User: What is the target? Its sequence is MMELFEKIKTKIESTLCDSFVEVRNERSQHVGHSAGGAHVGIKVIYEGFKDKTIVEQHQMIYRILKDEMKTEIHSLQIETKVN

The starting antibody Fv is VH: DVQLQESGPSLVKPSQTLSLTCSVTGDSEVSNFLSWIRKFPGNRLEYMGYVFGDGVYNYNPSLKSRISITRDTSKNQYYLDLNSVTTEDTATYYCANLLHPYWGQGTLVTVSA VL: DIVLTQSPATLSVTPGNSVSLSCRASQSISNLLHWYQQKSHESPRLLIKYASTRESGIPSRFRGRGRGTRFRLSINSVETEDFGMYFCQQTSHDPITFGGGTKLEIK

Here is the predicted structure of the unmutated complex.
Amino acid sequence: MMELFEKIKTKIESTLCDSFVEVRNERSQHVGHSAGGAHVGIKVIYEGFKDKTIVEQHQMIYRILKDEMKTEIHSLQIETKVN
Amino acid sequence: DVQLQESGPSLVKPSQTLSLTCSVTGDSEVSNFLSWIRKFPGNRLEYMGYVFGDGVYNYNPSLKSRISITRDTSKNQYYLDLNSVTTEDTATYYCANLLHPYWGQGTLVTVSA
Amino acid sequence: DIVLTQSPATLSVTPGNSVSLSCRASQSISNLLHWYQQKSHESPRLLIKYASTRESGIPSRFRGRGRGTRFRLSINSVETEDFGMYFCQQTSHDPITFGGGTKLEIK
């Protein structure tokens, strides 16, 4: 759990220079029903999101975590902010 | 042609969970992204959230503690669950793809004792 | 949250005349402002994306302009089919928000 969260944080911050990343365990409707993967919430503050739609901003993050989404992350809630 | 169709109950009692289904038909390439939007009496629109891909989602912070949006890829269906509803949740609920701008026809849900 | 303030709340016009609708954002949203039309008993329809780009199939009498915090939708020579609600939407900041709408009605 903490190892995955630090991996996520480090991977985003190293790709999105000068970003600020918070990683959280998120409760979902499926927490009591699912045995696989983590339910992850992230908030990313990054100036490089300027002039991009919210969906584009979230897709940038999804692409960074694409491998983790296959095996380690069961669900990913994304929030973004420019500054 | 892509068609989005909302379905579910039109009347829900306070404190219950409002549950809606969005069925997507037509070109499946546009079905990878689905948002829920609601329109209150008085014409105020509120973005509720979306889901895309393999379980990536975003929720409006005003609803975060009460909302769940999920997807069943085998049925090409999306689901909205809104917990602990009050009369303030009375609205017409739309599913929509805001990237390939298709909207369902909307379904009115009334929350009343 | 980004507040989008639309004015006027209601705009009465005789068909054939031109109108302009305003949308003001509480902070800069670049050009990430979109315009929707919603007629009675219909779903919203996207008219203009990215402040000024008409969606496919939208008549050229609809024109959008603006950047930053001030945006306008112009309708040249209003037709009877144009009456209804108009909403602006921003997609620059989380969460996505809509304006309160402008009702375009026959004078």

Reply: It is a BolA family transcriptional regulator from Candidatus Woesearchaeota. Every structure and outcome here is computed, with no experimental check.

User: Where is the site?

Reply: It spans the target's Asp51–Thr53 loop, a helix including Ile54 to Tyr62, and a strand from Ser75 to Thr80. Binder residues carry HC or LC, for heavy or light chain, and are numbered sequentially along each; unlabelled residues are the target's. The template is the best design so far.

User: True or false: mutating LC aspartate 94 to threonine loosens binding.

Reply: True, predicted binding is far weaker. LC Asp94, in CDR-L3, hydrogen-bonds to the Thr80 backbone, which uncharged, branched threonine may reach poorly. The model cannot place this design reliably.

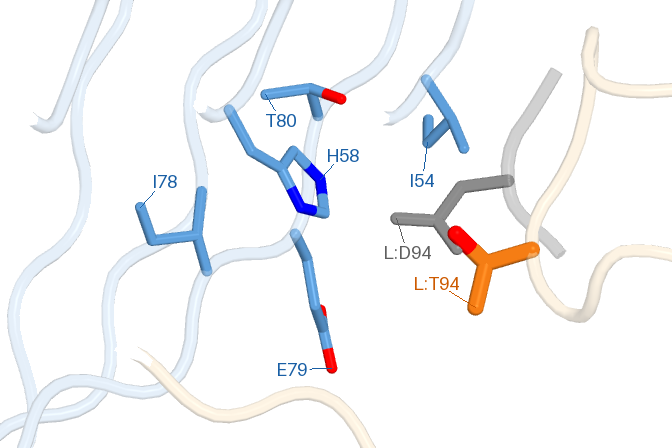
LC aspartate 94 to threonine near Ile54, His58 and Thr80, with the old side chain gray, the new orange and target residues blue. Only one of the repeated predictions is pictured each time, with dashes for its possible hydrogen bonds; the discussion ignores those that don't recur across predictions.

User: Does LC leucine 32 to asparagine, with LC aspartate 94 to threonine, strengthen binding?

Reply: No, modelled binding gets much weaker, with no dependable structure. LC Leu32, in CDR-L1, lies against Asp51, Lys52 and Thr53, but the LC Thr94 mutation could explain the loss alone.

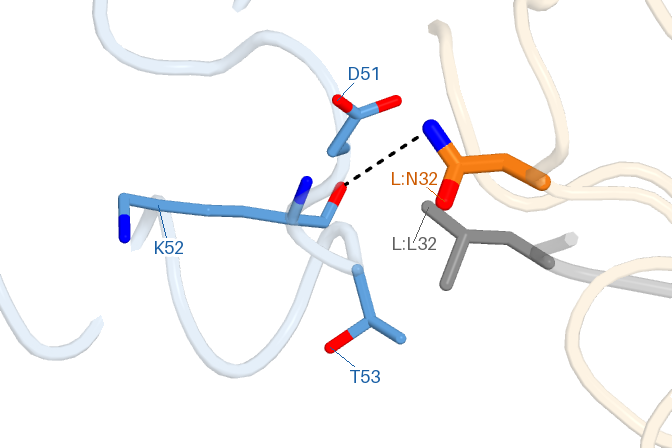
LC leucine 32 to asparagine beside Asp51, Lys52 and Thr53.

User: Should HC asparagine 58 to threonine, with HC tyrosine 59 to glutamine, be avoided?

Reply: Yes, predicted binding drops. In CDR-H2, HC Thr58 still touches His58 and bonds to the Ile78 backbone, while HC position 59 grazes Gln77 either way. The contacts leave the drop unexplained.

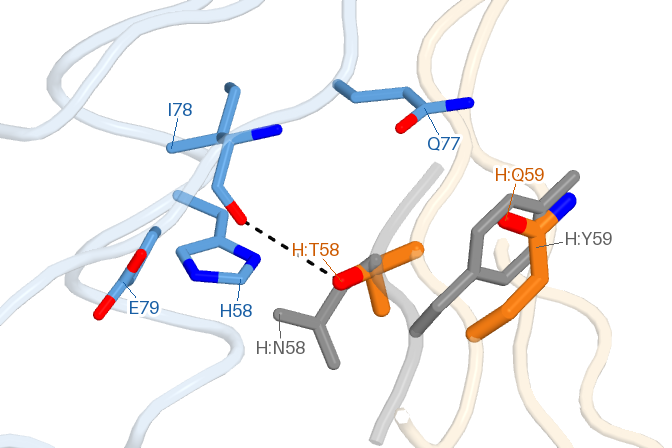
HC asparagine 58 to threonine and tyrosine 59 to glutamine near His58, Gln77 and Ile78.

User: How does binding shift, if at all, with HC tyrosine 57 to aspartate and HC tyrosine 59 to tryptophan?

Reply: It shifts sharply downward in the prediction, leaving the complex uncertain. HC Tyr57 rests on Ser75 and pairs backbones with Leu76 and Ile78. Aspartate favors strands poorly and might disrupt that pairing, though the bulky tryptophan could also be responsible.

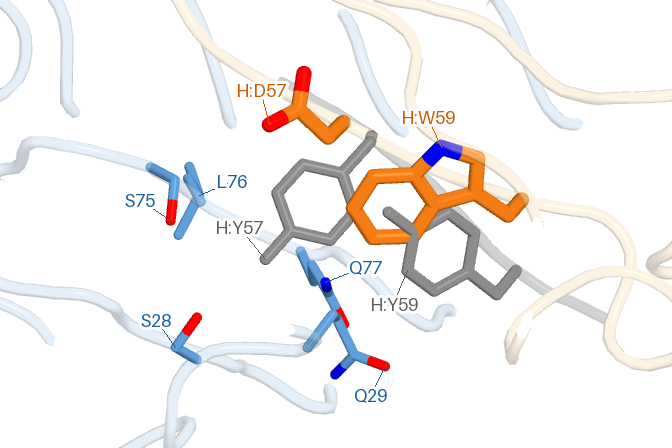
HC tyrosine 57 to aspartate and tyrosine 59 to tryptophan near Ser75, Leu76 and Gln77.

User: True or false: LC leucine 32 to lysine, with LC isoleucine 96 to valine, loosens binding.

Reply: False; predicted binding is tighter. LC Lys32 keeps leucine's loop contacts and adds a hydrogen bond to the Asp51 backbone. LC Val96, in CDR-L3, meets Ile54, where isoleucine has no steady contact. Either could help, and both enter the template.

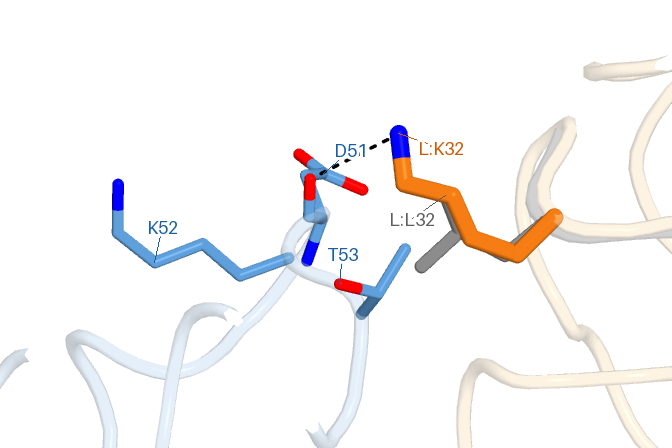
LC leucine 32 to lysine beside Asp51, Lys52 and Thr53.

User: Does HC tyrosine 50 to alanine strengthen binding?

Reply: No, computed binding gets weaker. HC Tyr50, in CDR-H2, covers Val55 and His58 and hydrogen-bonds to the latter. Alanine loses these contacts, presumably lacking both the reach and the hydroxyl.

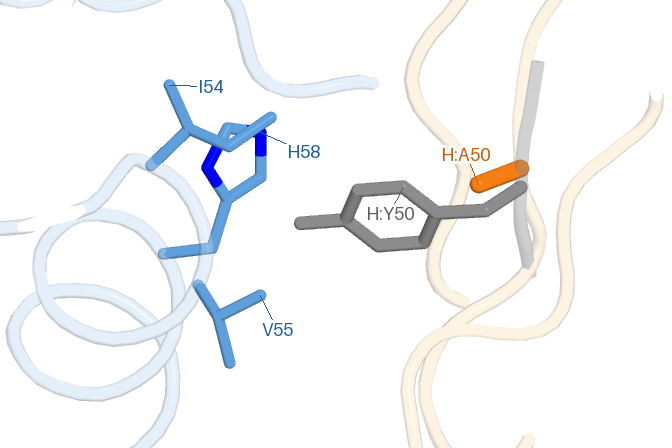
HC tyrosine 50 to alanine near Ile54, Val55 and His58.

User: Should HC tyrosine 57 to phenylalanine, with LC aspartate 94 to asparagine, be avoided?

Reply: Yes, predicted binding falls steeply, and no trustworthy structure emerges. The pair removes a hydroxyl beside the target strand and a charge beside Thr80; their effects cannot be separated.

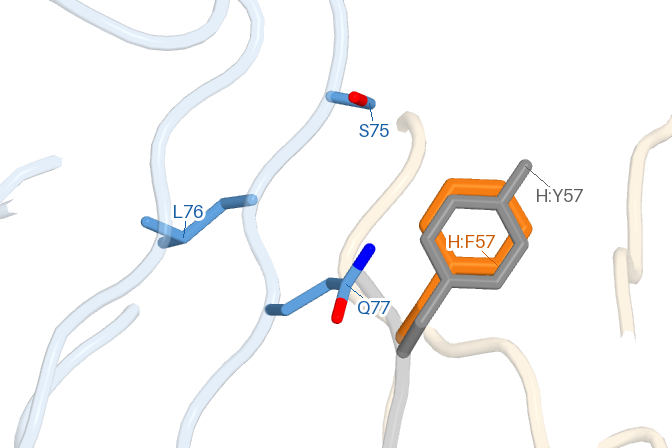
HC tyrosine 57 to phenylalanine beside Ser75, Leu76 and Gln77.

User: Can you tell me how binding shifts with LC serine 92 to proline?

Reply: It shifts far downward in the model. The backbone hydrogen bond to Gln57 survives, although HC Tyr50 loses Val55. Proline's rigid ring may strain CDR-L3, but the contacts hardly account for so large a loss.

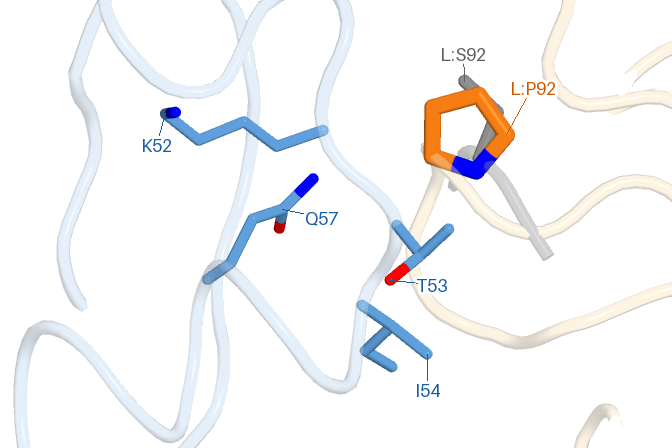
LC serine 92 to proline near Thr53, Ile54 and Gln57.

User: True or false: HC leucine 99 to lysine, with LC aspartate 94 to threonine, loosens binding.

Reply: True, expected binding is much weaker, and the placement is unreliable. HC Leu99, in CDR-H3, has no steady contact in this template. With LC Asp94, the partner of Thr80, also replaced, lysine's own effect is unknown.

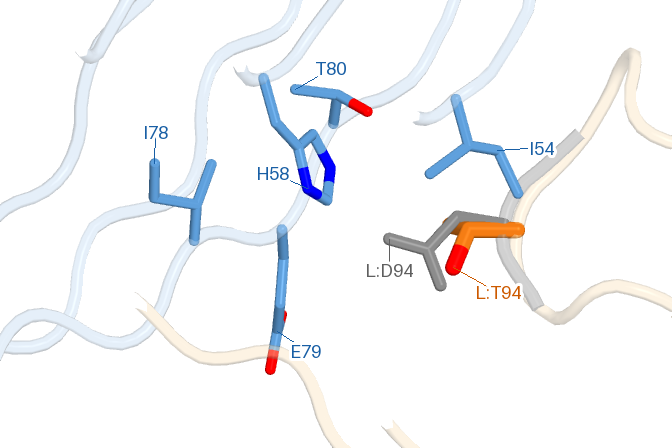
LC aspartate 94 to threonine near Ile54, His58 and Thr80.

User: Does HC phenylalanine 52 to threonine strengthen binding?

Reply: Yes, predicted binding strengthens. HC Phe52 leans on His58, Gln59 and Tyr62, whereas threonine makes no lasting contact. However, HC Asp54 now hydrogen-bonds to Tyr62 and HC Leu99 regains Val55, so removing the ring may let neighbors settle closer. This becomes the template.

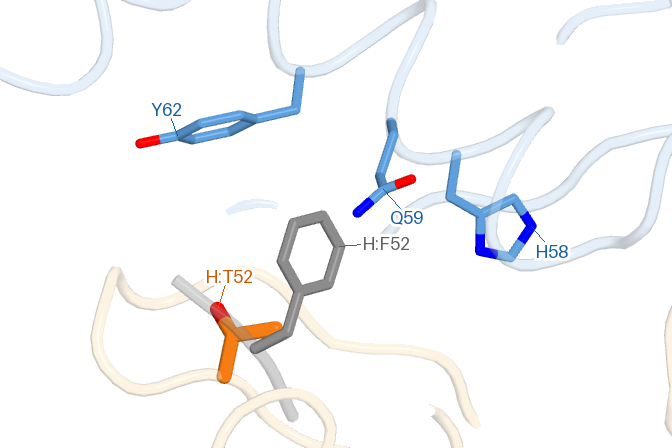
HC phenylalanine 52 to threonine near His58, Gln59 and Tyr62.

User: Should HC tyrosine 57 to tryptophan, with LC threonine 91 to serine, be avoided?

Reply: Yes, modelled binding drops. HC Trp57 keeps the strand pairing but no longer nestles against Leu76. LC Ser91 keeps its backbone bond to Ile54 and picks up Thr53. These small differences single out neither mutation.

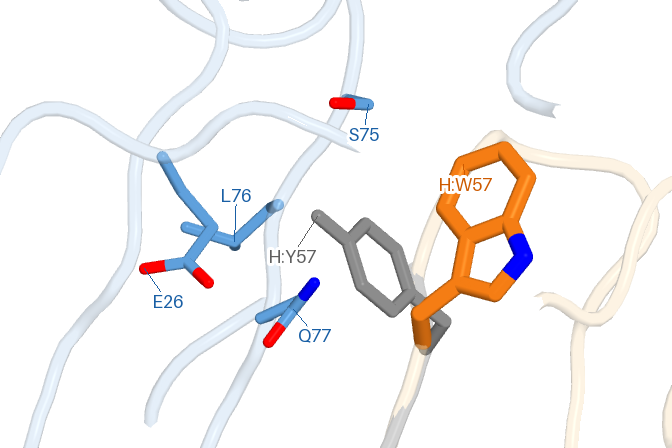
HC tyrosine 57 to tryptophan beside Ser75, Leu76 and Gln77.

User: How does binding shift with LC aspartate 94 to threonine and LC valine 96 to isoleucine?

Reply: The prediction shifts downward. LC Asp94 here hydrogen-bonds to His58 and the Thr80 backbone; threonine trades those bonds for contact with Ile54. LC Ile96 also loses valine's contact with Ile54.

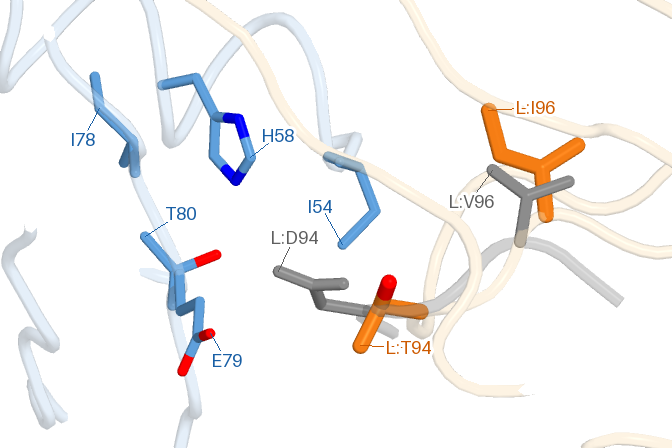
LC aspartate 94 to threonine and valine 96 to isoleucine near Ile54, His58 and Thr80.

User: True or false: HC phenylalanine 33 to asparagine, with HC aspartate 54 to tyrosine, loosens binding.

Reply: False; predicted binding is roughly equal. In CDR-H1, HC Phe33 contacts Val55 and Gln59, while asparagine only brushes Val55. HC Tyr54 touches Tyr62 without aspartate's hydrogen bond. New contacts, including HC Tyr50 with Val55, may compensate. The template stays.

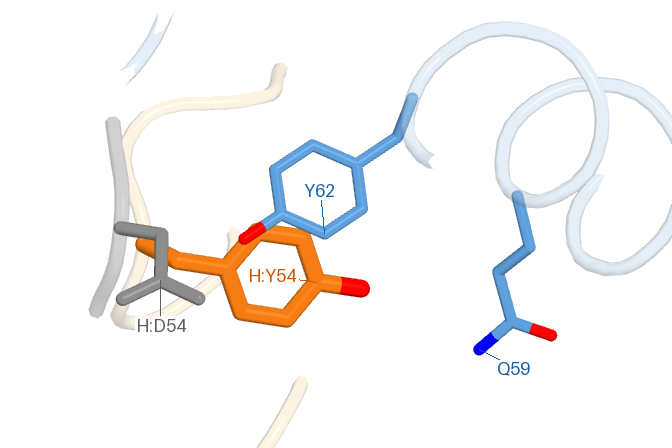
HC aspartate 54 to tyrosine near Gln59 and Tyr62.

User: Does LC lysine 32 to asparagine strengthen binding?

Reply: No, computed binding stays about the same. Asparagine loses Lys52 but keeps Thr53 and the bond to the Asp51 backbone, suggesting that a hydrogen-bond donor suffices without a positive charge. The template keeps lysine.

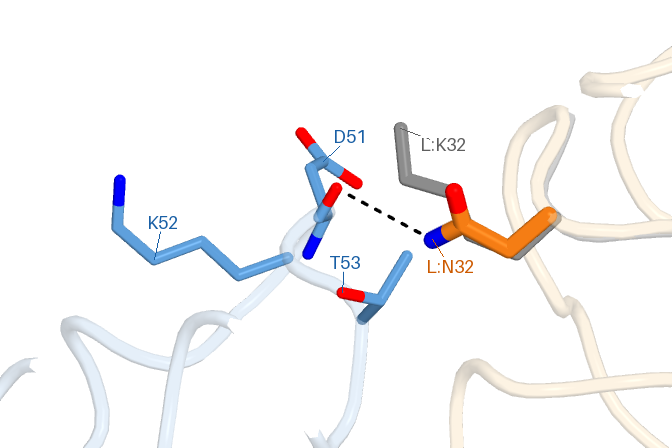
LC lysine 32 to asparagine beside Asp51, Lys52 and Thr53.

User: Should LC aspartate 94 to threonine be avoided on its own in this template?

Reply: Yes, predicted binding drops. Threonine merely skims Ile54 and Thr80, and the hydrogen bonds to His58 and the Thr80 backbone vanish. This isolated mutation points to the carboxylate as an anchor.

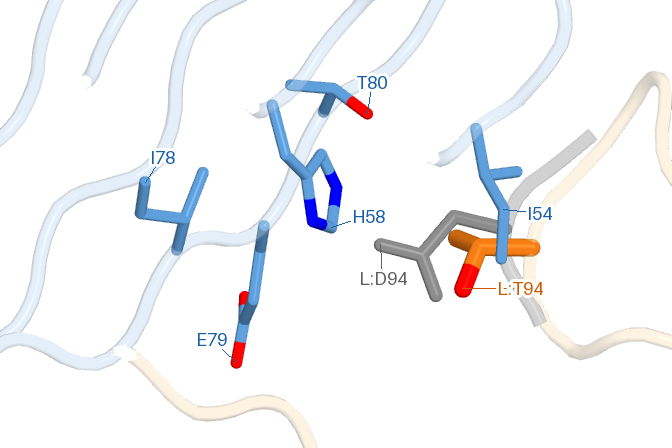
LC aspartate 94 to threonine near Ile54, His58 and Thr80.

User: How does binding shift with HC glycine 55 to asparagine and LC valine 96 to threonine?

Reply: It shifts upward in the model. HC Asn55 keeps glycine's backbone pairing with Leu76, and adds contact with Ser75 and a hydrogen bond to the His74 backbone. LC Thr96 only grazes Ile54, which LC Asp94 now contacts. The added bond plausibly helps, but neither mutation is isolated. Both join the template.

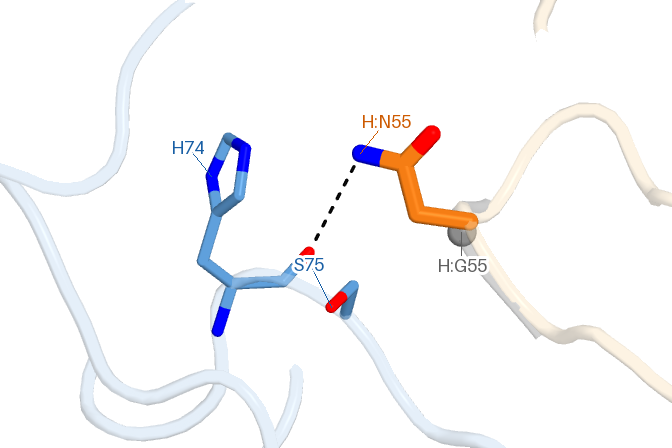
HC glycine 55 to asparagine beside His74 and Ser75.

User: True or false: HC aspartate 54 to leucine, with HC tyrosine 57 to methionine, loosens binding.

Reply: False; expected binding is about equal. HC Leu54 touches Tyr62 without a hydrogen bond. HC Met57 loses Ser75 but retains Gln77 and the backbone pairing, so an aromatic ring seems dispensable here. The template is unchanged.

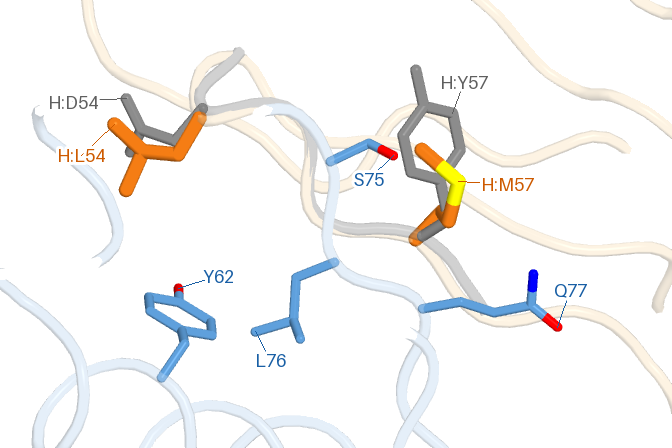
HC aspartate 54 to leucine and tyrosine 57 to methionine near Tyr62, Ser75 and Gln77.

User: Does LC isoleucine 29 to valine, with LC aspartate 94 to threonine, strengthen binding?

Reply: No, predicted binding gets far weaker. LC position 29, in CDR-L1, has no steady target contact either way. LC Thr94 again forfeits the bonds to His58 and Thr80, the likelier cause, though valine may contribute indirectly.

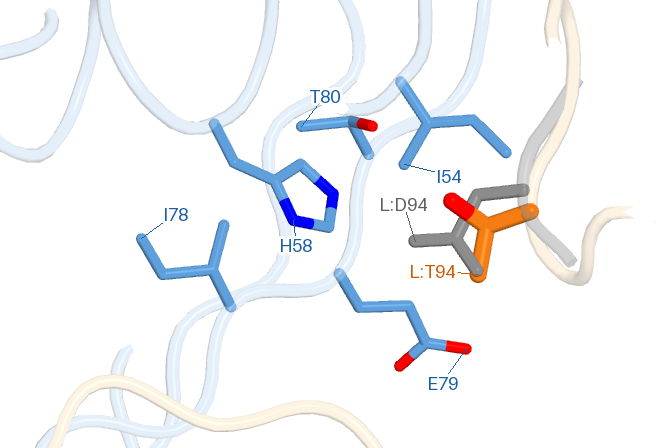
LC aspartate 94 to threonine near Ile54, His58 and Thr80.

User: Which design is best overall?

Reply: The one carrying HC Thr52, HC Asn55, LC Lys32 and LC Thr96. It is predicted to bind far better than the start, with a confidently modelled interface. Its sequence is VH: DVQLQESGPSLVKPSQTLSLTCSVTGDSEVSNFLSWIRKFPGNRLEYMGYVTGDNVYNYNPSLKSRISITRDTSKNQYYLDLNSVTTEDTATYYCANLLHPYWGQGTLVTVSA VL: DIVLTQSPATLSVTPGNSVSLSCRASQSISNKLHWYQQKSHESPRLLIKYASTRESGIPSRFRGRGRGTRFRLSINSVETEDFGMYFCQQTSHDPTTFGGGTKLEIK

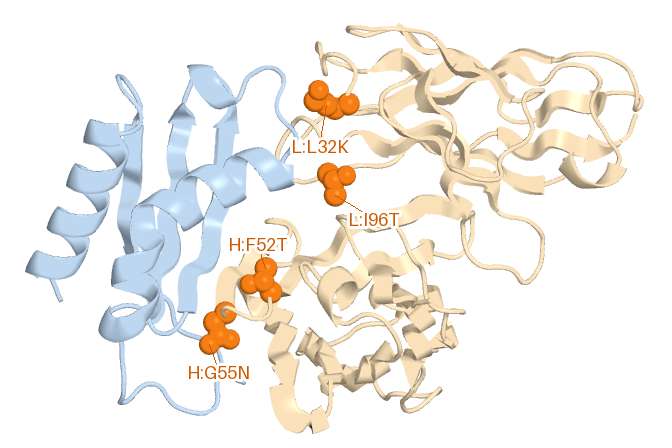
The whole final complex, with the target pale blue, the binder pale orange and side chains differing from the start as orange spheres.

User: What does this target want from a binder?

Reply: The predictions favor CDR-H2 backbone pairing with Leu76 and Ile78, with tyrosine or possibly methionine at HC position 57, and asparagines at HC positions 55 and 58 bonding to the target backbone. On the helix, they favor HC Tyr50 against His58, LC Asp94 bridging His58 and Thr80, and threonine over phenylalanine at HC position 52. HC position 54 appears tolerant beside Tyr62. At the Asp51 loop, lysine or asparagine suits LC position 32.

They disfavor threonine at LC position 94, proline at LC position 92 and alanine at HC position 50. Aspartate, phenylalanine and tryptophan at HC position 57 warrant caution, though each appears only alongside another mutation.